The target was 6,7-dimethyl-8-ribityllumazine synthase from Cupriavidus pinatubonensis.

Target sequence: MDHGFYPSNLDGEGLRIGIVQARFNEPVCAELLEACVAELEKLGVEGEDTLVVTVPGALEVPLALQKMAESGQFDALVALGAVVRGETYHFELVSNESGAGITRVGLDFNMPVANGILTVDTDEQAHARTREKGRDCARAAVEMANLVVALDSLRDQEDEEDEDDDE

Starting minibinder: MKSPLEEFFTNEERIERTRRIKIPKIIDFLEMVEEALLRRIAAGIDPEDARRRLARIQKKMRKLRRMLQ

Predicted starting complex, target first:
Amino acid sequence: MDHGFYPSNLDGEGLRIGIVQARFNEPVCAELLEACVAELEKLGVEGEDTLVVTVPGALEVPLALQKMAESGQFDALVALGAVVRGETYHFELVSNESGAGITRVGLDFNMPVANGILTVDTDEQAHARTREKGRDCARAAVEMANLVVALDSLRDQEDEEDEDDDE
Amino acid sequence: MKSPLEEFFTNEERIERTRRIKIPKIIDFLEMVEEALLRRIAAGIDPEDARRRLARIQKKMRKLRRMLQ
């Protein structure tokens, strides 16, 4: 093998994770949250290092994520919610704008954001996907948090204190 | 009395603990970078550049190890 390889890191110990949960379709969102939190715990994220906030719906998720990213208090964020097809105009607007907003927050703030907002045609489809999606979001958040922490360590951050060390 | 939200953001002891737990993770990554640079030096592949980068990585690791003490 002629290329460098950085293995994925699913060790959640020491990571501070924020979750923004949309309240629309509460039964689906509760299942998503349960699966996500259970997986975070399995990966070693302490409950005291996880914060959950709720918002009315998927369109409100990006602003909440942005405020959490601005705080500097989190290593990764997770968005949880469900958008179930209704009128074509409303479904596509909510799905596209929430997804675009989530991606933008991640890139604007160098913050991993796992997008766990389900976009489905029926409640049955949503319920069928909650466990896997919640688990996959927790794993993505932890892996990406660890990757970002590692890559950030390569940057020159300094700083007067480093100059003293050259003596 | 602090709300649960305030407590999450202002519990400095908890926050500091999470920072310190990340330090070994960073050191483990930097050791992988160090090993790669040492291989470049041994192979003669741009060894002067590799030595400069190695010195920088080793300095970062020394600082991080002191933070654990």

All structures and binding outcomes here were computed, not measured.

In the first trial, variant Arg14Ile+Thr18Ser was predicted to bind about as well as its parent, the starting design. On binder helix 2, Ile14 still lay against target Glu48 but could not keep arginine's salt bridge to target Asp49. Binder Arg17 paired with both acids, which may have compensated. Ser18 formed a hydrogen bond to the backbone of target Gly14 while binder Lys22 lost its own, so the bond merely changed hands. Neither change was kept.

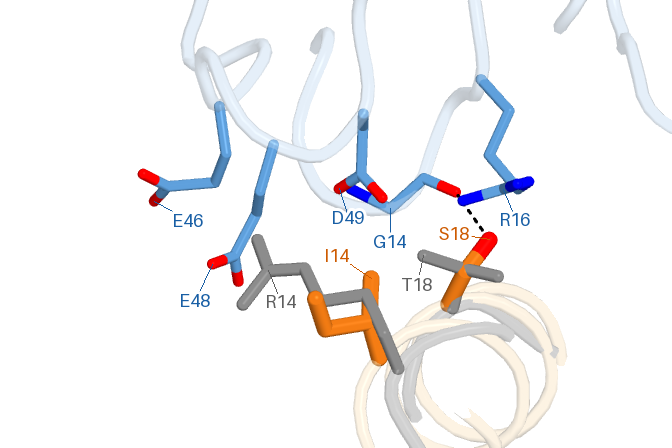
Arg14Ile+Thr18Ser beside target Gly14, Arg16, Glu48 and Asp49, with old side chains gray, new ones orange and target residues blue. Here and below, any dashes link polar atoms that lie close in one sampled model; some don't hold up in repeat predictions, and the text doesn't count them.

With Arg14Ile+Lys59Arg, predicted binding dropped. Binder Arg17 again took up the Asp49 salt bridge lost at position 14. On helix 3, Arg59 paired with Asp165 in the target's acidic tail, which lysine had only grazed. These contacts did not explain the drop, and the starting design remained the parent.

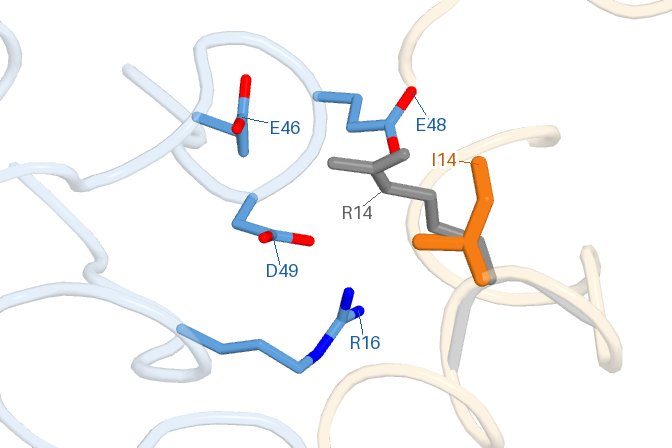
Arg14Ile near target Arg16, Glu46, Glu48 and Asp49.

What Thr18Ser+Lys59Arg did was boost predicted binding slightly. Ser18 bonded to the backbone of target Gly14 and retained threonine's contact with target Arg16, while Arg59 rested against target Asp165. Binder Arg17 gained salt bridges to target Glu13 and Asp49, as did binder Arg56 to target Asp156. Neither change had brought a gain alongside Arg14Ile, suggesting that Arg14 was worth retaining. This variant became the parent.

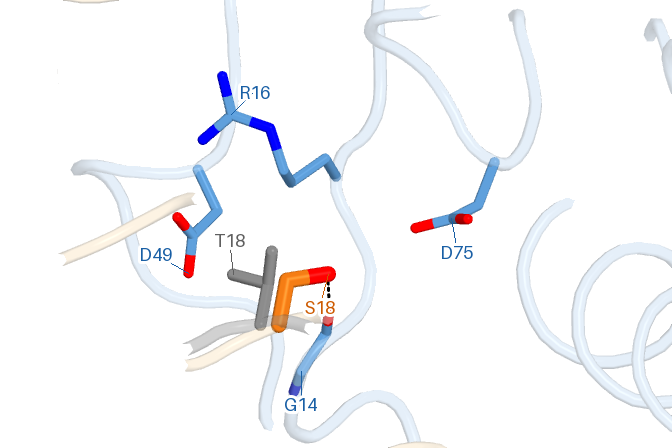
Thr18Ser among target Gly14, Arg16, Asp49 and Asp75.

Variant Glu48Asp+Lys60Leu behaved in the prediction as the parent's equal. Binder position 48, on helix 3, had no lasting target contact with either side chain. Lys60 had hydrogen-bonded to the backbone of target Ser153 and Arg155, whereas leucine, which lacks a side-chain donor, leaned on target Gln157. The exchange appeared roughly even and was not carried forward.

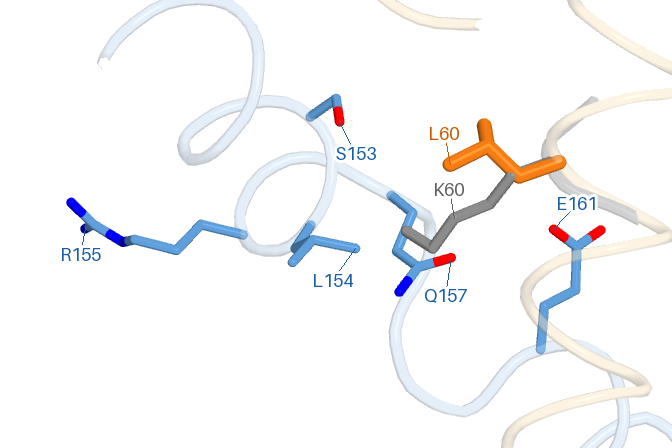
Lys60Leu alongside target Ser153, Arg155 and Gln157.

Given Arg14Ile+Leu64His, modelled binding stayed level. In this parent, Arg14 formed salt bridges with target Glu46, Glu48 and Asp49, and isoleucine kept only the packing against Glu48. New pairings of binder Arg17 with target Glu48 and binder Arg59 with target Glu163 may have offset the loss. Position 64, on helix 3, stayed out of the interface, and the parent was retained.

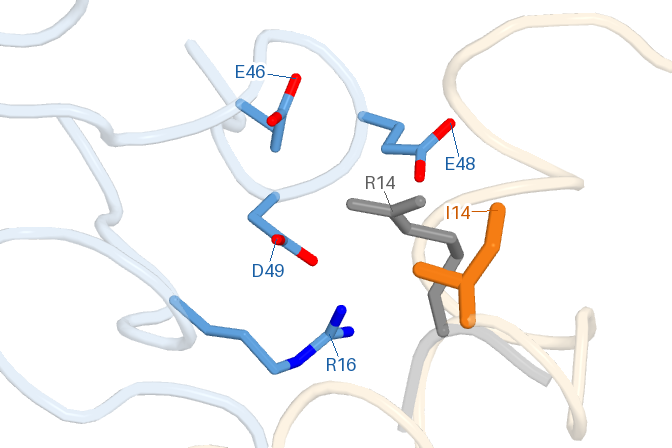
Arg14Ile facing target Glu46, Glu48 and Asp49.

The effect of Arg14Ile+Ile26Ala was to reduce predicted binding. Position 14 lost its salt bridges as before. Farther along helix 2, Ile26 had packed against target Val149, which the short alanine scarcely reached. Since the previous trial had tolerated Arg14Ile, the lost hydrophobic contact may have been costly in this particular combination. Both changes were dropped.

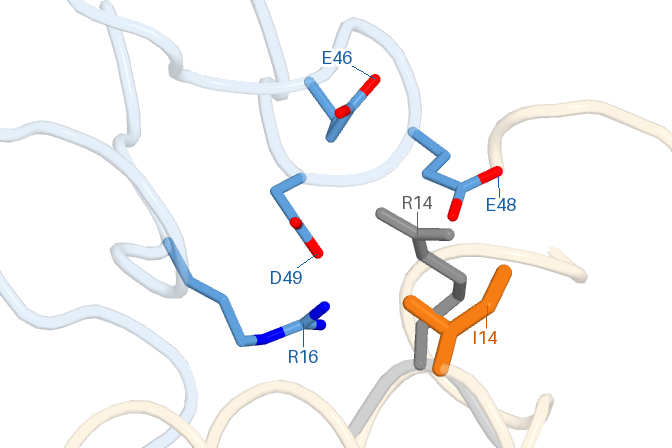
Arg14Ile with target Arg16, Glu46, Glu48 and Asp49 around it.

Variant Arg14Tyr+Ile21His was modelled as a weaker binder. Tyr14 touched target Glu48 but offered the acidic cluster no positive charge. His21, also on helix 2, preserved isoleucine's packing against target Glu13 and Gly14 and added a hydrogen bond to Glu13. Binder Arg17 left target Glu13 and Glu46 for Glu48. The new bonds probably did not repay the lost charge pairing, and the parent stood.

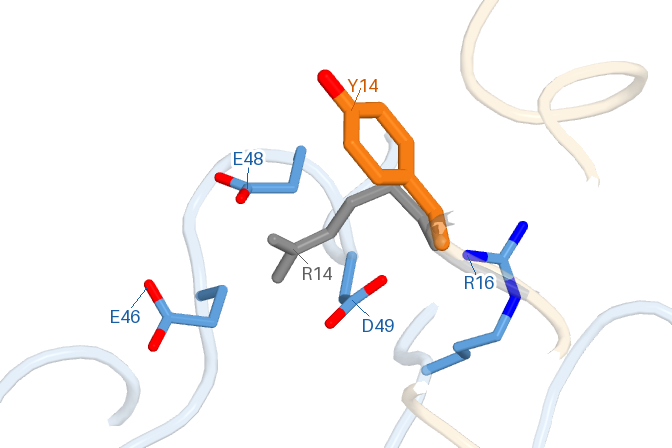
Arg14Tyr beside target Glu46, Glu48 and Asp49.

Computed binding fell with Ile15Gln+Lys22Arg. Locally, both helix 2 changes looked useful: Gln15 hydrogen-bonded to target Gln73, which isoleucine had only brushed, and Arg22 kept the salt bridge to target Asp75 while reaching target Val149. Elsewhere, however, binder Arg17 lost its bridges to target Glu13 and Asp49, and binder Arg56 its bridge to target Asp156. Those losses may have outweighed the local gains, and the pair was set aside.

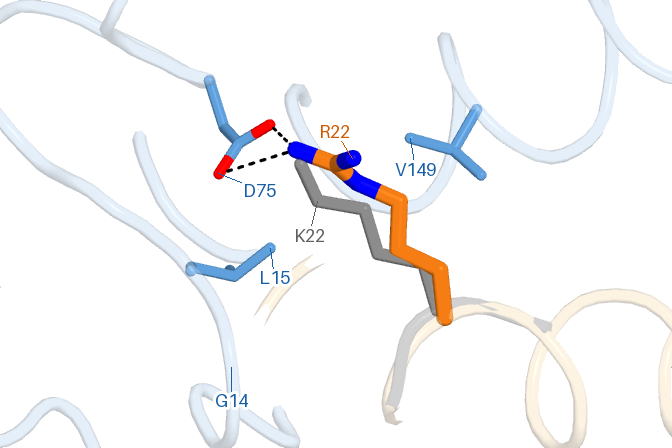
Lys22Arg among target Gly14, Leu15, Asp75 and Val149.

Phe8Met+Arg59Tyr essentially left predicted binding as it was. On helix 1, Phe8 had made a backbone hydrogen bond to target Arg16 and nestled among target Arg16, Asp49, Thr50, Leu51 and Phe74. Met8 left that patch, but binder Phe9 took over the bond and some of the packing. Tyr59 spread along the target's tail from Asp162 to Asp165, adding hydrogen bonds where arginine had only touched Asp165. Either gain could have masked a cost at position 8. The parent was unchanged.

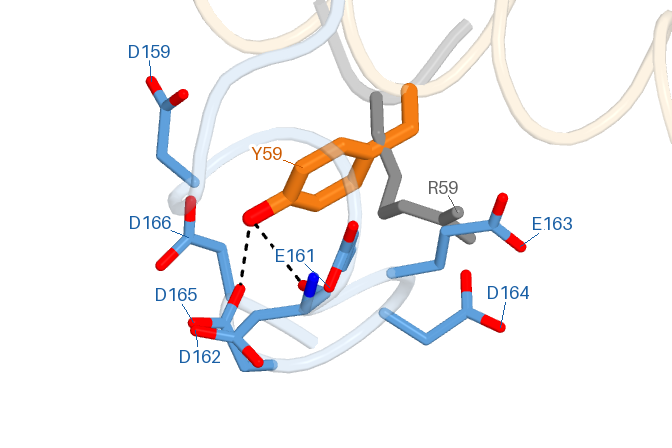
Arg59Tyr along the target's tail, including Asp162, Glu163, Asp164 and Asp165.

Variant Ser18His+Lys60Val was predicted to be a far weaker binder. His18 exchanged serine's bond to target Gly14 for one to target Asp49, and binder Arg17 lost its salt bridges to target Glu13, Glu46 and Asp49. Val60 gave up lysine's bonds to the target backbone and lay against target Gln157. Leucine had done much the same in a level trial, so the bulky ring at position 18 was the likelier cause, though it was not tested alone. Neither change was kept.

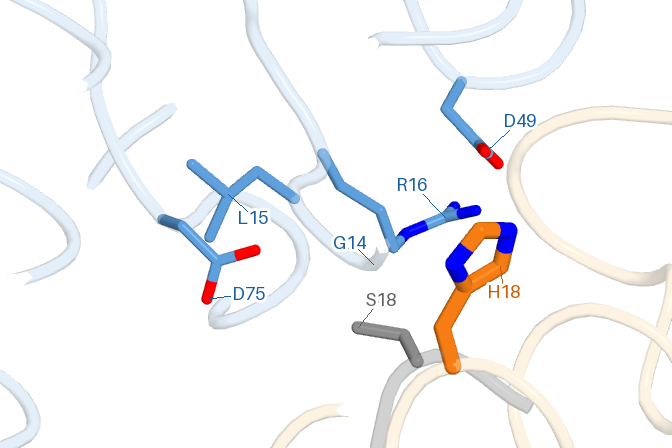
Ser18His amid target Gly14, Arg16 and Asp49.

With Leu5Val+Pro24Arg, predicted binding rose. The contacts offered little explanation: Val5 on helix 1 largely withdrew from target Leu51, and position 24 had no persistent target contact before or after. Binder Lys22 added packing against target Asp75, while binder Arg56 lost its bridge to target Asp156. Replacing a proline may have steadied helix 2, since proline cannot donate a helical backbone hydrogen bond, but the two changes were not separated. This variant became the parent.

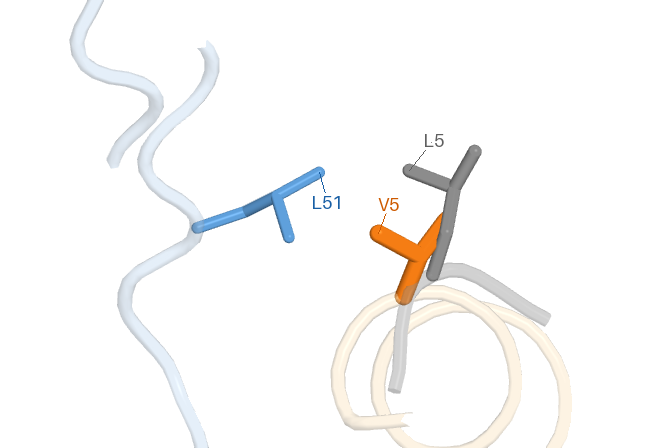
Leu5Val next to target Leu51.

What Phe9Met+Arg14Lys did was weaken modelled binding. Met9, on helix 1, still met target Gln73 and Phe74 but lost the ring's contact with target Leu51. Lys14 preserved the salt bridges to target Glu46, Glu48 and Asp49. Reduced hydrophobic packing was the more visible cost, although lysine may also have matched the acids less well than arginine's broad guanidinium group. The parent was retained.

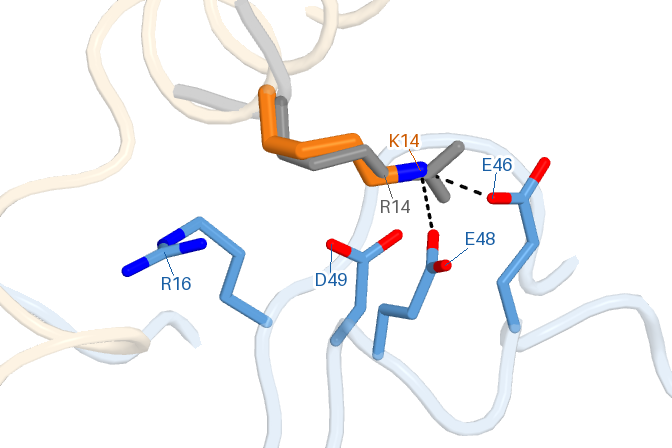
Arg14Lys facing target Glu46, Glu48 and Asp49.

Variant Arg56Lys+Arg59Lys came out equivalent to the parent in predicted binding. Neither helix 3 arginine held a stable target contact in this parent. Lys56 gained salt bridges to target Asp162 and Asp165 and a backbone hydrogen bond to target Gln157, while Lys59 only skimmed the tail. Such an acidic tail is probably mobile, which could explain why extra pairings earned nothing. The changes were not adopted.

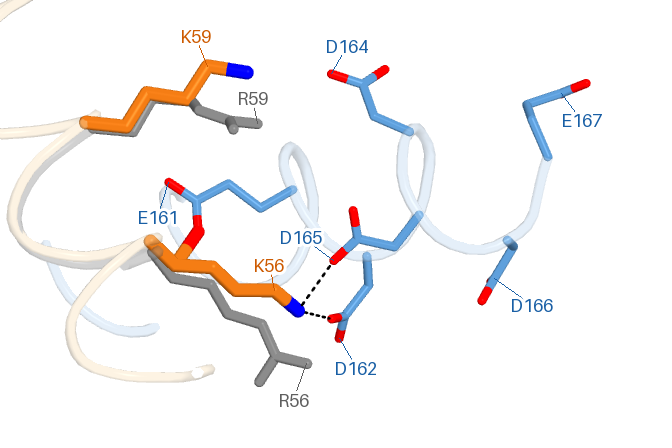
Arg56Lys+Arg59Lys near target Glu161, Asp162, Asp164 and Asp165.

Given Arg14His+Arg56Asn, computed binding dropped. His14 stayed against the acidic cluster and hydrogen-bonded to target Asp49, but this mostly neutral side chain made none of arginine's salt bridges. Binder Ser18 also lost its bond to target Gly14 and its contact with target Arg16. Position 56 had little contact either way, so the disturbance around position 14 seemed the likelier cause. The parent stood.

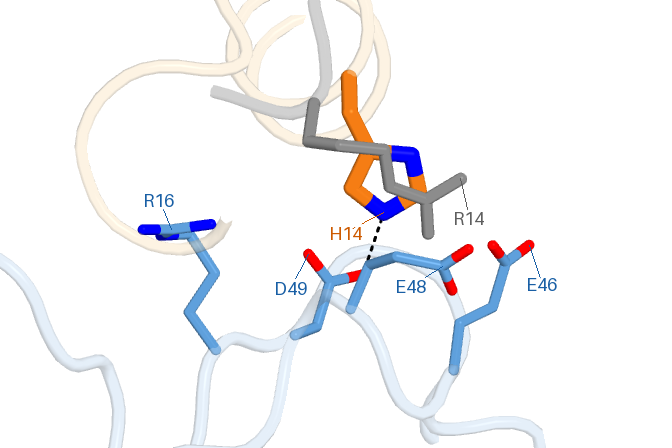
Arg14His beside target Glu46, Glu48 and Asp49.

Ser18Thr+Arg59Lys, which restored two starting residues, left predicted binding about where it was. Thr18 packed against target Gly14 and Arg16, and the hydrogen bond to the Gly14 backbone passed from Ser18 back to binder Lys22. Neither residue at position 59 engaged the target consistently. The pair's earlier slight advantage was no longer apparent, but Ser18 and Arg59 stayed in the parent.

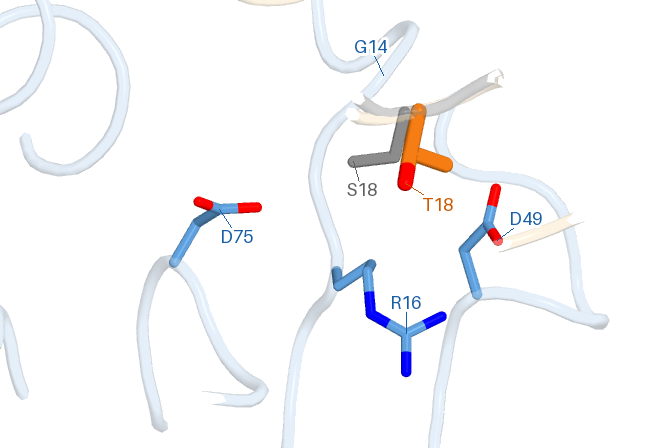
Ser18Thr among target Gly14, Arg16, Asp49 and Asp75.

Variant Ile26Ala+Lys60Leu behaved as an improved binder in the prediction. Ala26 gave up most of isoleucine's contact with target Val149 and Ser153, but binder Lys22 now reached Val149 and binder Leu30 reached Ser153. Leu60 traded lysine's bonds to the target backbone for packing against target Asp156. The smaller residue may have let its neighbours settle against the target helix. Each change had appeared earlier without benefit, so the gain probably depended on their pairing or on the newer parent. Both were carried forward.

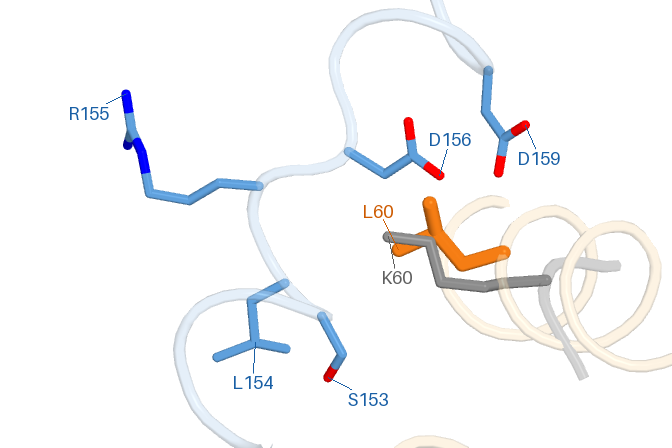
Lys60Leu alongside target Ser153, Arg155 and Asp156.

With Phe8Asn+Lys22His, predicted binding fell steeply. The small, polar Asn8 abandoned the patch that Phe8 had covered, and binder Phe9 again moved onto target Arg16. His22 hydrogen-bonded to target Gly14 and Asp75 but lost lysine's salt bridge to Asp75 and its contact with target Val149. Binder Lys25 also lost its bridge to target Asp11. Because Phe8 had once been replaced without a net penalty, its removal could not be given all the blame. The variant was discarded.

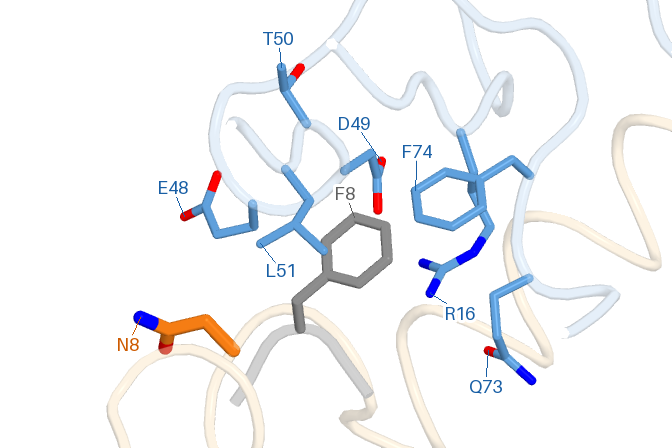
Phe8Asn near target Arg16, Asp49, Thr50, Leu51 and Phe74.

The best design carried Leu5Val+Thr18Ser+Pro24Arg+Ile26Ala+Lys59Arg+Lys60Leu. It was predicted to bind far better than the starting design, and its interface was modelled with confidence.

Final minibinder: MKSPVEEFFTNEERIERSRRIKIRKAIDFLEMVEEALLRRIAAGIDPEDARRRLARIQRLMRKLRRMLQ

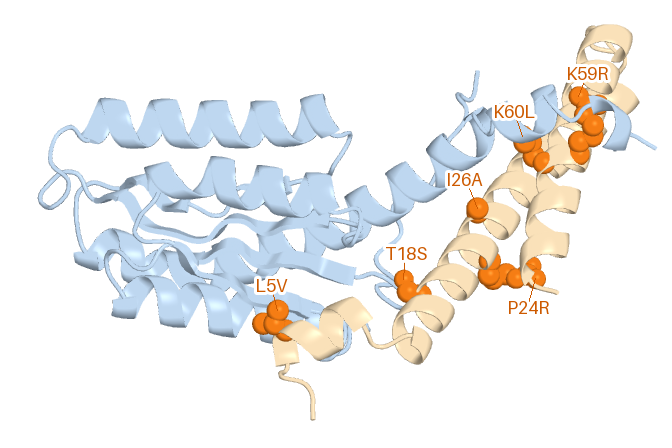
The final complex, with the target pale blue, the binder pale orange and side chains that differ from the start as orange spheres.

Overall, the predictions favored aromatic residues at binder positions 8 and 9, covering the target surface around Arg16, Leu51 and Phe74. Along helix 2 they favored positive charges matched to the target's acidic loops: Arg14 at Glu46, Glu48 and Asp49, Arg17 at Glu13 and Glu46, Lys22 at Asp75, and Lys25 at Asp11. Position 18 suited a small serine or threonine beside target Gly14. Hydrophobic binder residues completed the face, with Ile21 on target Glu13 and Gly14, Phe29 on Tyr6, Ala150 and Leu154, Leu30 on Ser153, and Met32 on Tyr6 and Pro7. Binder positions 17, 25, 29, 30 and 32 were never varied, so their roles rested on modelled contacts alone.

The clearest predicted gains came from pairs best kept together, Val5 with Arg24 and Ala26 with Leu60, whereas extra contacts with the target's acidic tail brought no dependable benefit. No variant lacking Arg14 improved on its parent, even with lysine there. With the caution that every change was tested alongside another, the predictions favored keeping Arg14, Phe9 and Lys22, and avoiding a bulky ring at binder position 18 or a small polar residue at position 8.